# Designing a minibinder against the phosphatase Wzb

The target is Wzb, a low molecular weight protein-tyrosine-phosphatase from Exiguobacterium. The site lies mostly on its surface loops, with a contribution from one helix, and the starting design was a helical minibinder of 75 residues.

Target sequence: MSTRRVLFICTGNTCRSPMAMALLRSKVADQEFDVRSAGLRSMQGFDASENALQVLRERGIELEHYTQVFDDVLGRWSDIILTMTRQHKQEVGERYPELKERTFTLYEYVTGLERDINDPYGGSMNVYRQVRNELEPLVNRLVLKLTQNGNGRKTPDTRKLPKKQPKQTGE

Starting binder sequence: MDLFKLTPKEKIELWKEVKGMKFNYKEARALYDSMMYILIKAMDEGDDPEIIKQLEKDMIELKKKLDEARREAAQ

Folding the sequences together gives this model.
């Protein structure tokens, strides 16, 4: 039995990638998936934006998150890297060419579309809700695709999940 | 004033002026979120390295203020 390692990437790891991470964690079994997130330009150990945390709370998700800076160790840890934008995908591949074949935009991976998830940072709660609402169906499709590639059949009911600590990043 | 629309230099100057004040949690959070936004944007756009370095130092100080305000709000 092997745990699938999924890494979400955005710029700062304060908004989009923590939201995607939290949404996926709420829909998959912990023993089957290790889901993390990181930023291409950030500082280590800082809070996610309050608006990102609040829009997750509207879905009953309490996230404890501290920002991570993306590096090659975290990239090699992952089985798949899912970026919020095409520019993020390009930058990962330019920094670490060996990671190109495991790196996709989220849109591309689950729909085949070449589309970006826009940055809500600096925007109103409504802008953050729009991003969350965009992410939700993409994450639902991601669950289906991940379970087709593995035998992870048992997904806990997200309405009953206890509060979860962020997973260890591994070394 | 929209704290998210300040330039990096304006944000540094604002922090110098206000960092000696005491903040409740709401105020500290607004300053924190907006400074982190401006820092990440400056990094992403490749702004002057000295400006980025100053914002990083200010961000460390501001995180301490936020943590203090959070603790006091929980009393």
């Amino acid at each position: 039995m092997s745990t699938r390692r999924v890494l979400f990437i955005c710029t700062g790891n304060t908004c989009r990638s923590p939201m995607a991470m939290a949404l996926l964690r709420s829909k998959v079994a912990d023993q089957e998936f290790d889901v993390r997130s990181a930023g291409l330009r950030s500082m280590q150990g800082f809070d996610a934006s309050e608006n990102a945390l609040q829009v997750l709370r509207e879905r009953g998700i309490e996230l404890e998150h501290y920002t991570q800076v993306f590096d090659d160790v975290l990239g090699r840890w992952s089985d798949i890297i899912l970026t919020m934008t095409r520019q993020h995908k390009q930058e990962v591949g330019e920094r670490y060419p060996e990671l190109k074949e495991r790196t996709f935009t989220l849109y591309e991976y689950v729909t085949g579309l070449e589309r970006d998830i826009n940055d809500p940072y600096g925007g109103s709660m409504n802008v953050y809700r729009q991003v969350r609402n965009e992410l939700e169906p993409l994450v639902n499709r991601l669950v289906l695709k991940l379970t087709q590639n593995g035998n992870g059949r048992k997904t806990p009911d997200t309405r009953k999940l206890p509060k979860k600590q962020p997973k260890q990043t591994g070394e | 004033m929209d704290l998210f629309k300040l330039t990096p230099k304006e944000k540094i100057e604002l922090w110098k002026e206000v960092k000696g004040m005491k903040f409740n949690y709401k105020e500290a959070r607004a300053l924190y979120d907006s400074m982190m936004y401006i820092l990440i944007k400056a990094m992403d756009e490749g702004d002057d390295p000295e400006i980025i370095k100053q914002l990083e130092k200010d961000m460390i100080e501001l995180k301490k203020k936020l943590d203090e305000a959070r603790r006091e709000a929980a009393q």

In the starting complex, binder helix 2 ran past the target's Thr11, Gly12 and Thr14, the stretch from Arg41 to Glu50, and Tyr121. Helix 3 met the target's Met43, Phe46 and Asp47. Both proteins had a Met43, so the two are distinguished throughout.

All structures and binding effects described here are model predictions, not experimental findings. Each mutant was built on, and compared with, the best design so far, called the reference.

## Helices 2 and 3 along the target's loops

In simulations, the Arg29→His/Asp33→Arg/Glu56→Tyr mutant bound far less favorably than the reference, the starting design. Binder Arg29 had formed salt bridges with target Asp47 and Glu50, Asp33 had hydrogen-bonded to the Glu50 backbone, and Glu56 had rested against target Met43. The mutant could not be placed reliably, so its contacts were unknown and no single swap could be blamed.

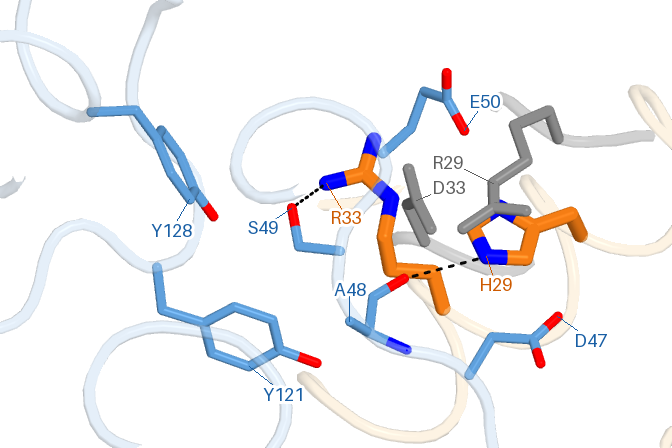
Arg29→His and Asp33→Arg near target Asp47, Glu50 and Tyr121, with old side chains gray, new ones orange and target residues blue. Throughout, dashed lines are the polar contacts of just the one model drawn; some don't hold up in repeat predictions, and the text doesn't count them.

Grafting Val18→Ile/Met59→Leu/Glu61→Asp onto the reference loosened its predicted grip. Of the three binder residues, only Met59 had steadily touched the target, at Met43 and Phe46. Leucine may have fitted that hydrophobic patch less well, although the mutant's position was too uncertain to tell.

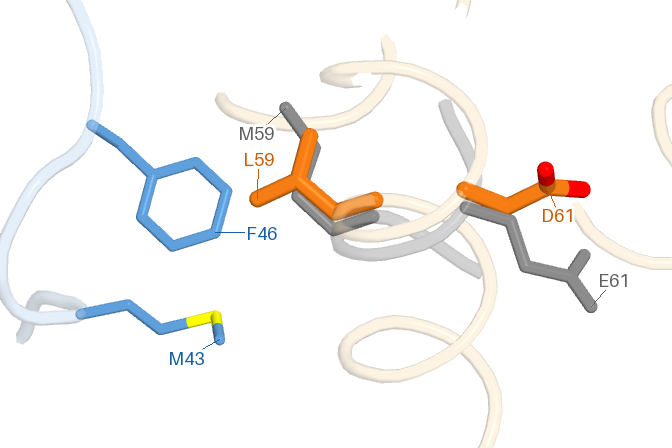
Met59→Leu and Glu61→Asp, shown with target Met43 and Phe46.

For the Arg29→Lys/Arg70→Ala mutant, binding probably deteriorated. Both binder arginines had paired with target Asp47. Lysine keeps the charge but offers fewer hydrogen-bonding options, while alanine can form no salt bridge. Either loss could have mattered, and no dependable pose emerged to distinguish them.

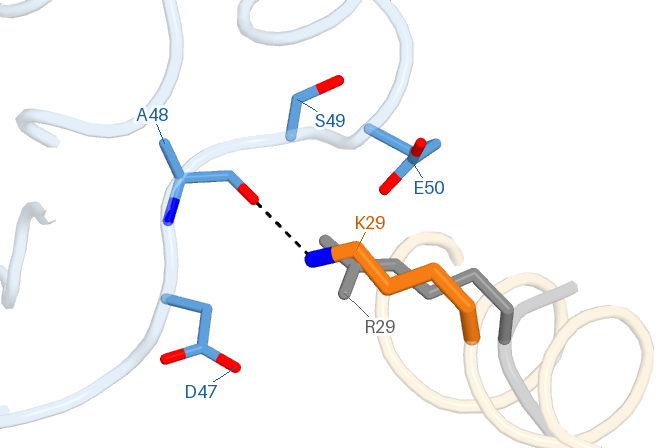
Arg29→Lys beside target Asp47, Ala48, Ser49 and Glu50.

The Asp48→Ser mutant was computed to bind about as favorably as the reference. This binder loop position made no lasting target contact with either side chain, which plausibly explained the indifference. The swap was not kept.

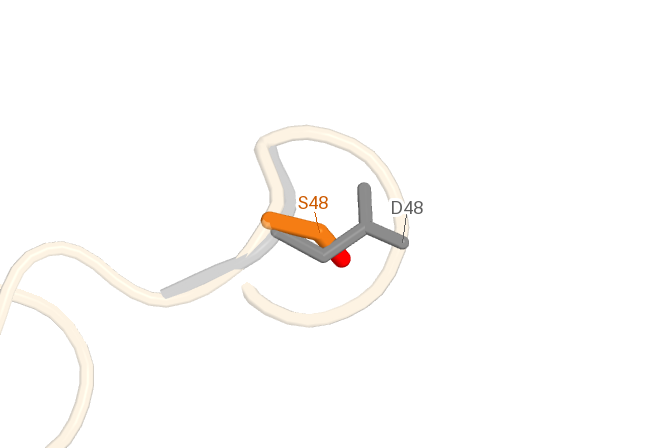
Asp48→Ser, with no target residue close enough to be drawn.

Introducing Asp33→Thr weakened the binder's modelled hold. Asp33 had lain against target Ser49, hydrogen-bonded to the Glu50 backbone and shared a backbone hydrogen bond with Tyr121. The mutant had no well-defined pose, but the shorter, branched threonine probably could not reproduce this arrangement. The starting design remained the reference.

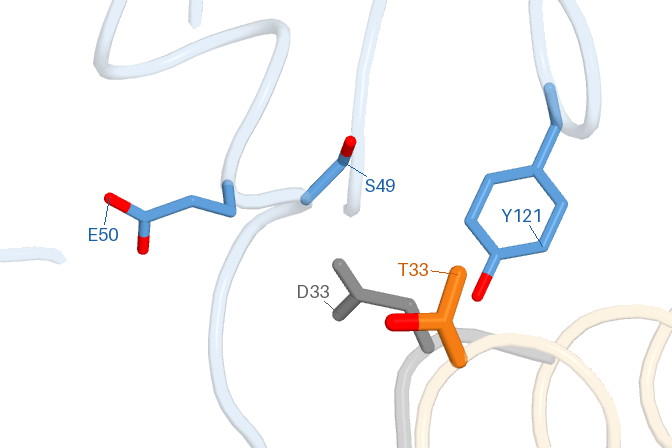
Asp33→Thr near target Ser49, Glu50 and Tyr121.

## The surface from Arg41 to Asp47

For the Tyr32→Ile/Met59→Ile mutant, binding probably improved, and it became the reference. Binder Tyr32 had touched target Phe46 and Asp47 and hydrogen-bonded to the Asp47 backbone, whereas Ile32 touched only Phe46. Ile59 kept methionine's contacts with target Met43 and Phe46, and binder Met36 shifted from Thr14 to Phe46. Better hydrophobic packing around that ring may have outweighed the lost hydrogen bond, though neither swap was tested alone.

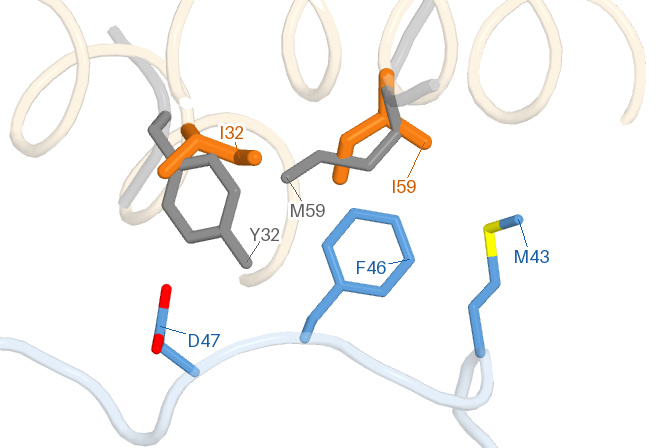
Met59→Ile and Tyr32→Ile around target Met43, Phe46 and Asp47.

In simulations, the Arg29→Tyr/Met43→Ser mutant bound much less favorably than the reference. The swaps removed the binder's Arg29, salt-bridged to target Glu50, and its Met43, which had leaned on target Arg41. Serine is too small to cover an arginine side chain as methionine can, but without a trustworthy pose the two effects could not be separated.

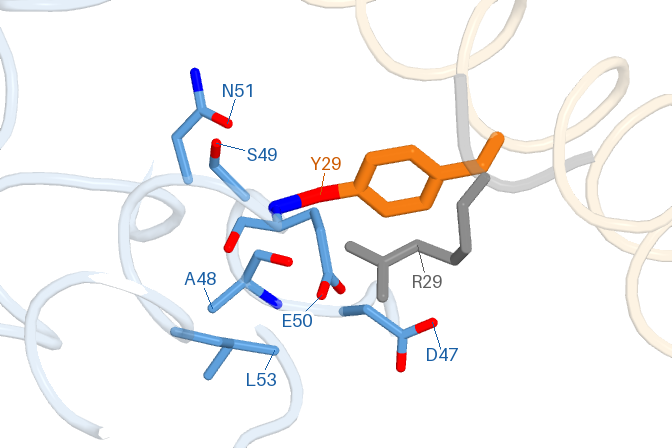
Arg29→Tyr beside target Asp47, Ala48, Glu50 and Leu53.

Grafting Ile32→His/Asp44→Glu/Ala73→Glu onto the reference greatly improved its predicted grip, and all three swaps were carried forward. Binder position 32 moved its contact from target Phe46 to Asp47, a reasonable neighbor for polar histidine. The longer Glu44 lay against target Arg41 in place of Asp44's salt bridge, while position 73 stayed clear of the target. Elsewhere, binder Met36 regained Thr14 and Lys63 formed a salt bridge with Asp47.

Against these gains, binder Tyr37 lost a backbone hydrogen bond with Tyr121, and binder Asp67 approached the like charge of Asp47. The benefit may have come from a resettling of the whole interface, and no one swap could claim it.

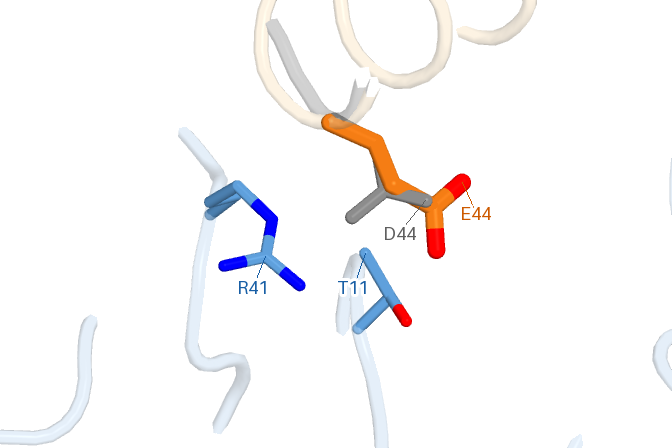
Asp44→Glu next to target Thr11 and Arg41.

For the Val18→Ile/Ile59→Leu/Ile60→Arg mutant, binding probably deteriorated sharply. Binder position 18 remained away from the target. Leu59 kept Phe46 but lost target Met43, and Arg60 still touched that methionine, placing a charged residue where a hydrophobic one had been. Poorer burial of target Met43 was a likely cause, which new contacts from binder Asp33 to Ser49 and Glu44 to Thr11 did not offset.

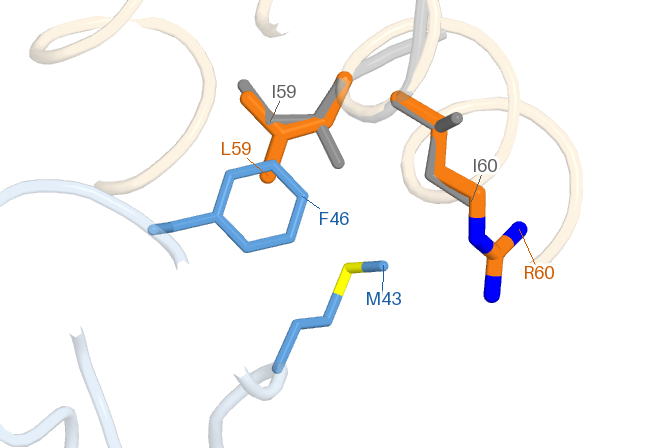
Ile59→Leu and Ile60→Arg beside target Met43 and Phe46.

## The two ends of helix 2

The Tyr25→Arg mutant was computed to bind far less favorably than the reference. Binder Tyr25 had only grazed target Glu50, and arginine found no steady partner despite that nearby negative charge. Binder Phe4 lost its contact with Tyr121, while Arg29 gained packing on Asp47 and Glu44 a hydrogen bond to Thr11. These contacts did not explain so large a decline.

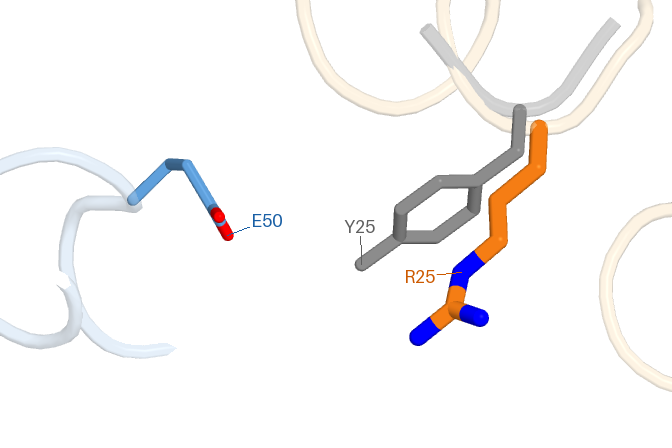
Tyr25→Arg near target Glu50.

Adding Lys11→Met/Met43→Tyr/Ile59→Leu to the reference loosened its modelled grip. Binder position 11 stayed out of the interface. The new Tyr43 touched target Ser42 as well as Arg41, and binder Glu44 reached Thr11, but Leu59 again lost target Met43. Every mutant carrying Leu59 had fared worse, which cast suspicion on it, although it always came with other swaps.

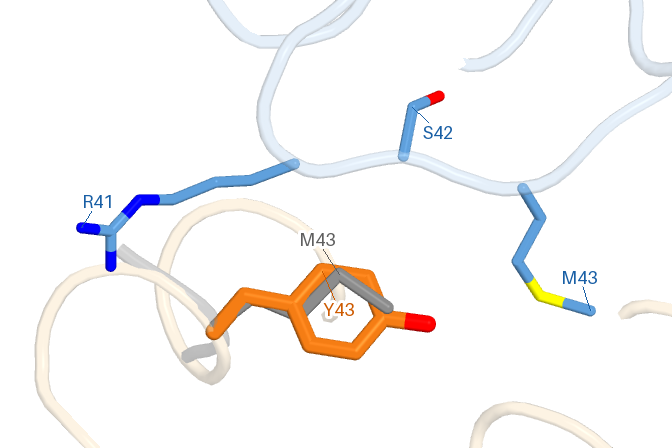
Binder Met43→Tyr beside target Arg41, Ser42 and Met43.

For the Arg29→Tyr mutant, binding probably improved, and it became the reference. Tyrosine gave up the salt bridges to target Asp47 and Glu50, but lay against both residues and kept a hydrogen bond to the Ala48 backbone. Binder His32 gained contact with Phe46 and Asp33 with Ser49, although Asp33 also neared the like charge of Glu50.

A broad ring with a hydrogen-bonding tip apparently served better here than a positive charge, perhaps because exposed salt bridges compete with water. The earlier decline with Tyr29 therefore probably reflected the accompanying Met43→Ser, or the different residues then at positions 32, 44 and 73.

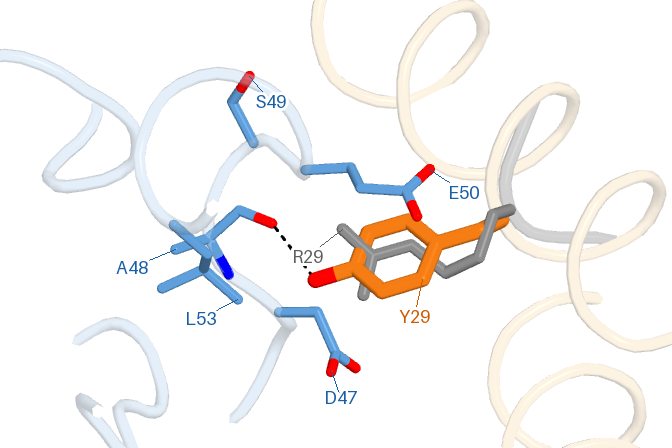
Arg29→Tyr alongside target Asp47, Ala48, Glu50 and Leu53.

## The contacts around Phe46, Asp47 and Glu50

In simulations, the Tyr29→Arg/His32→Tyr/Glu44→Asp mutant bound far less favorably than the reference. Restoring these starting residues brought back the salt bridges to target Asp47, Glu50 and Arg41, and Tyr32's hydrogen bond to the Asp47 backbone. However, position 44 lost the hydrogen bond that Glu44 now made to Thr11, binder Asp33 left Ser49, and binder Leu66 left Asp47. Fit seemed to matter more than charge pairing. Since Glu73 was still present, it was unlikely to explain the earlier large gain by itself.

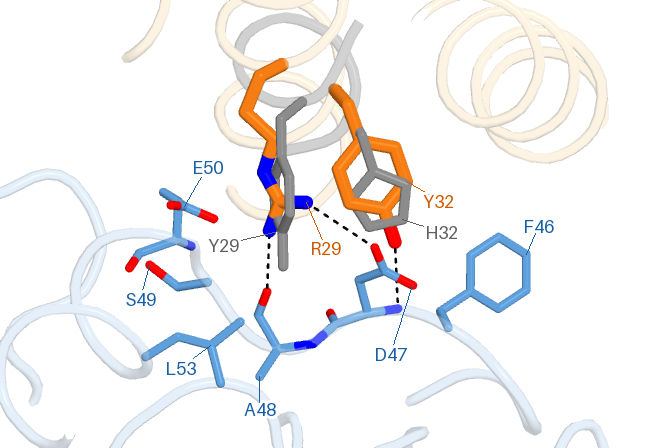
Tyr29→Arg and His32→Tyr near target Phe46, Asp47, Ala48 and Glu50.

Grafting Tyr29→Ile/Tyr37→Ser onto the reference greatly loosened its predicted grip. Ile29 touched only target Glu50, losing Asp47 and the hydrogen bond to Ala48, which its nonpolar side chain could not supply. Ser37 still met target Tyr121, though with a much smaller side chain. Binder His32 also lost Phe46, and Asp33 lost its backbone hydrogen bond with Tyr121. Either missing ring could have unsettled helix 2.

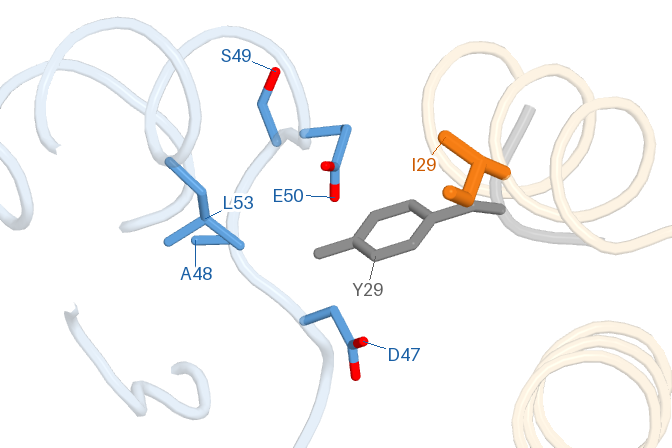
Tyr29→Ile beside target Asp47, Ala48 and Glu50.

For the Ile59→Tyr mutant, binding probably deteriorated steeply. Binder Ile59 had packed against both Met43 and Phe46 of the target, and its replacement left no reliable pose. Tyrosine was presumably too bulky, or its hydroxyl too polar, for this patch.

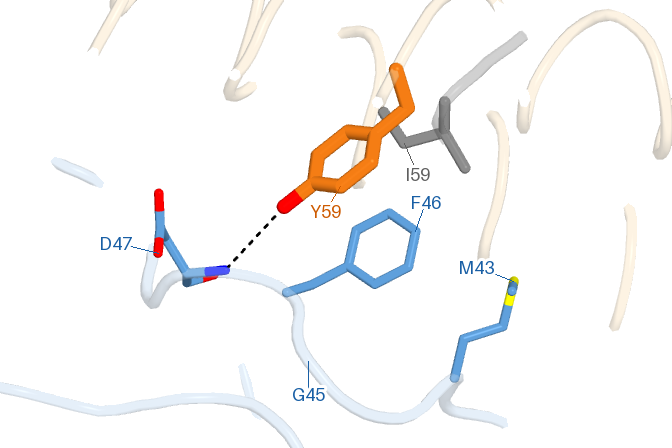
Ile59→Tyr among target Met43, Gly45, Phe46 and Asp47.

## What the target wants from a binder

The best design carried Arg29→Tyr/Tyr32→His/Asp44→Glu/Met59→Ile/Ala73→Glu. It was predicted to bind far better than the starting design, with a confidently modelled interface.

Final binder sequence: MDLFKLTPKEKIELWKEVKGMKFNYKEAYALHDSMMYILIKAMEEGDDPEIIKQLEKDIIELKKKLDEARREEAQ

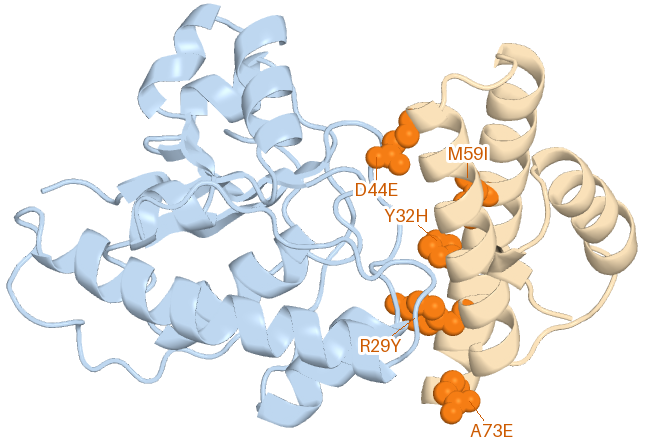
The whole final complex, with the target pale blue, the binder pale orange and side chains that differ from the start as orange spheres.

The predictions favored hydrophobic cover for the target's Met43 and Phe46, supplied by binder Met36, Leu39, Ile59 and Ile60. Along helix 2, they favored tyrosine at 29, to lie on Asp47 and Glu50 while hydrogen-bonding to Ala48, and aspartate at 33, to engage the Glu50 backbone. His32 beside Phe46 and Asp47, and Glu44 reaching Thr11 and Arg41, were supported jointly rather than individually. The best design also kept binder Met43 against Arg41, Phe4 and Tyr37 against Tyr121, and Lys63 and Arg70 paired with Asp47.

The clearest swaps to avoid, each tested alone, were tyrosine at 59, arginine at 25 and threonine at 33. Leucine at 59, arginine at 60, isoleucine at 29 and serine at 37 or 43 were disfavored only in combinations. Overall, the predictions favored close packing and well-placed hydrogen bonds over additional salt bridges.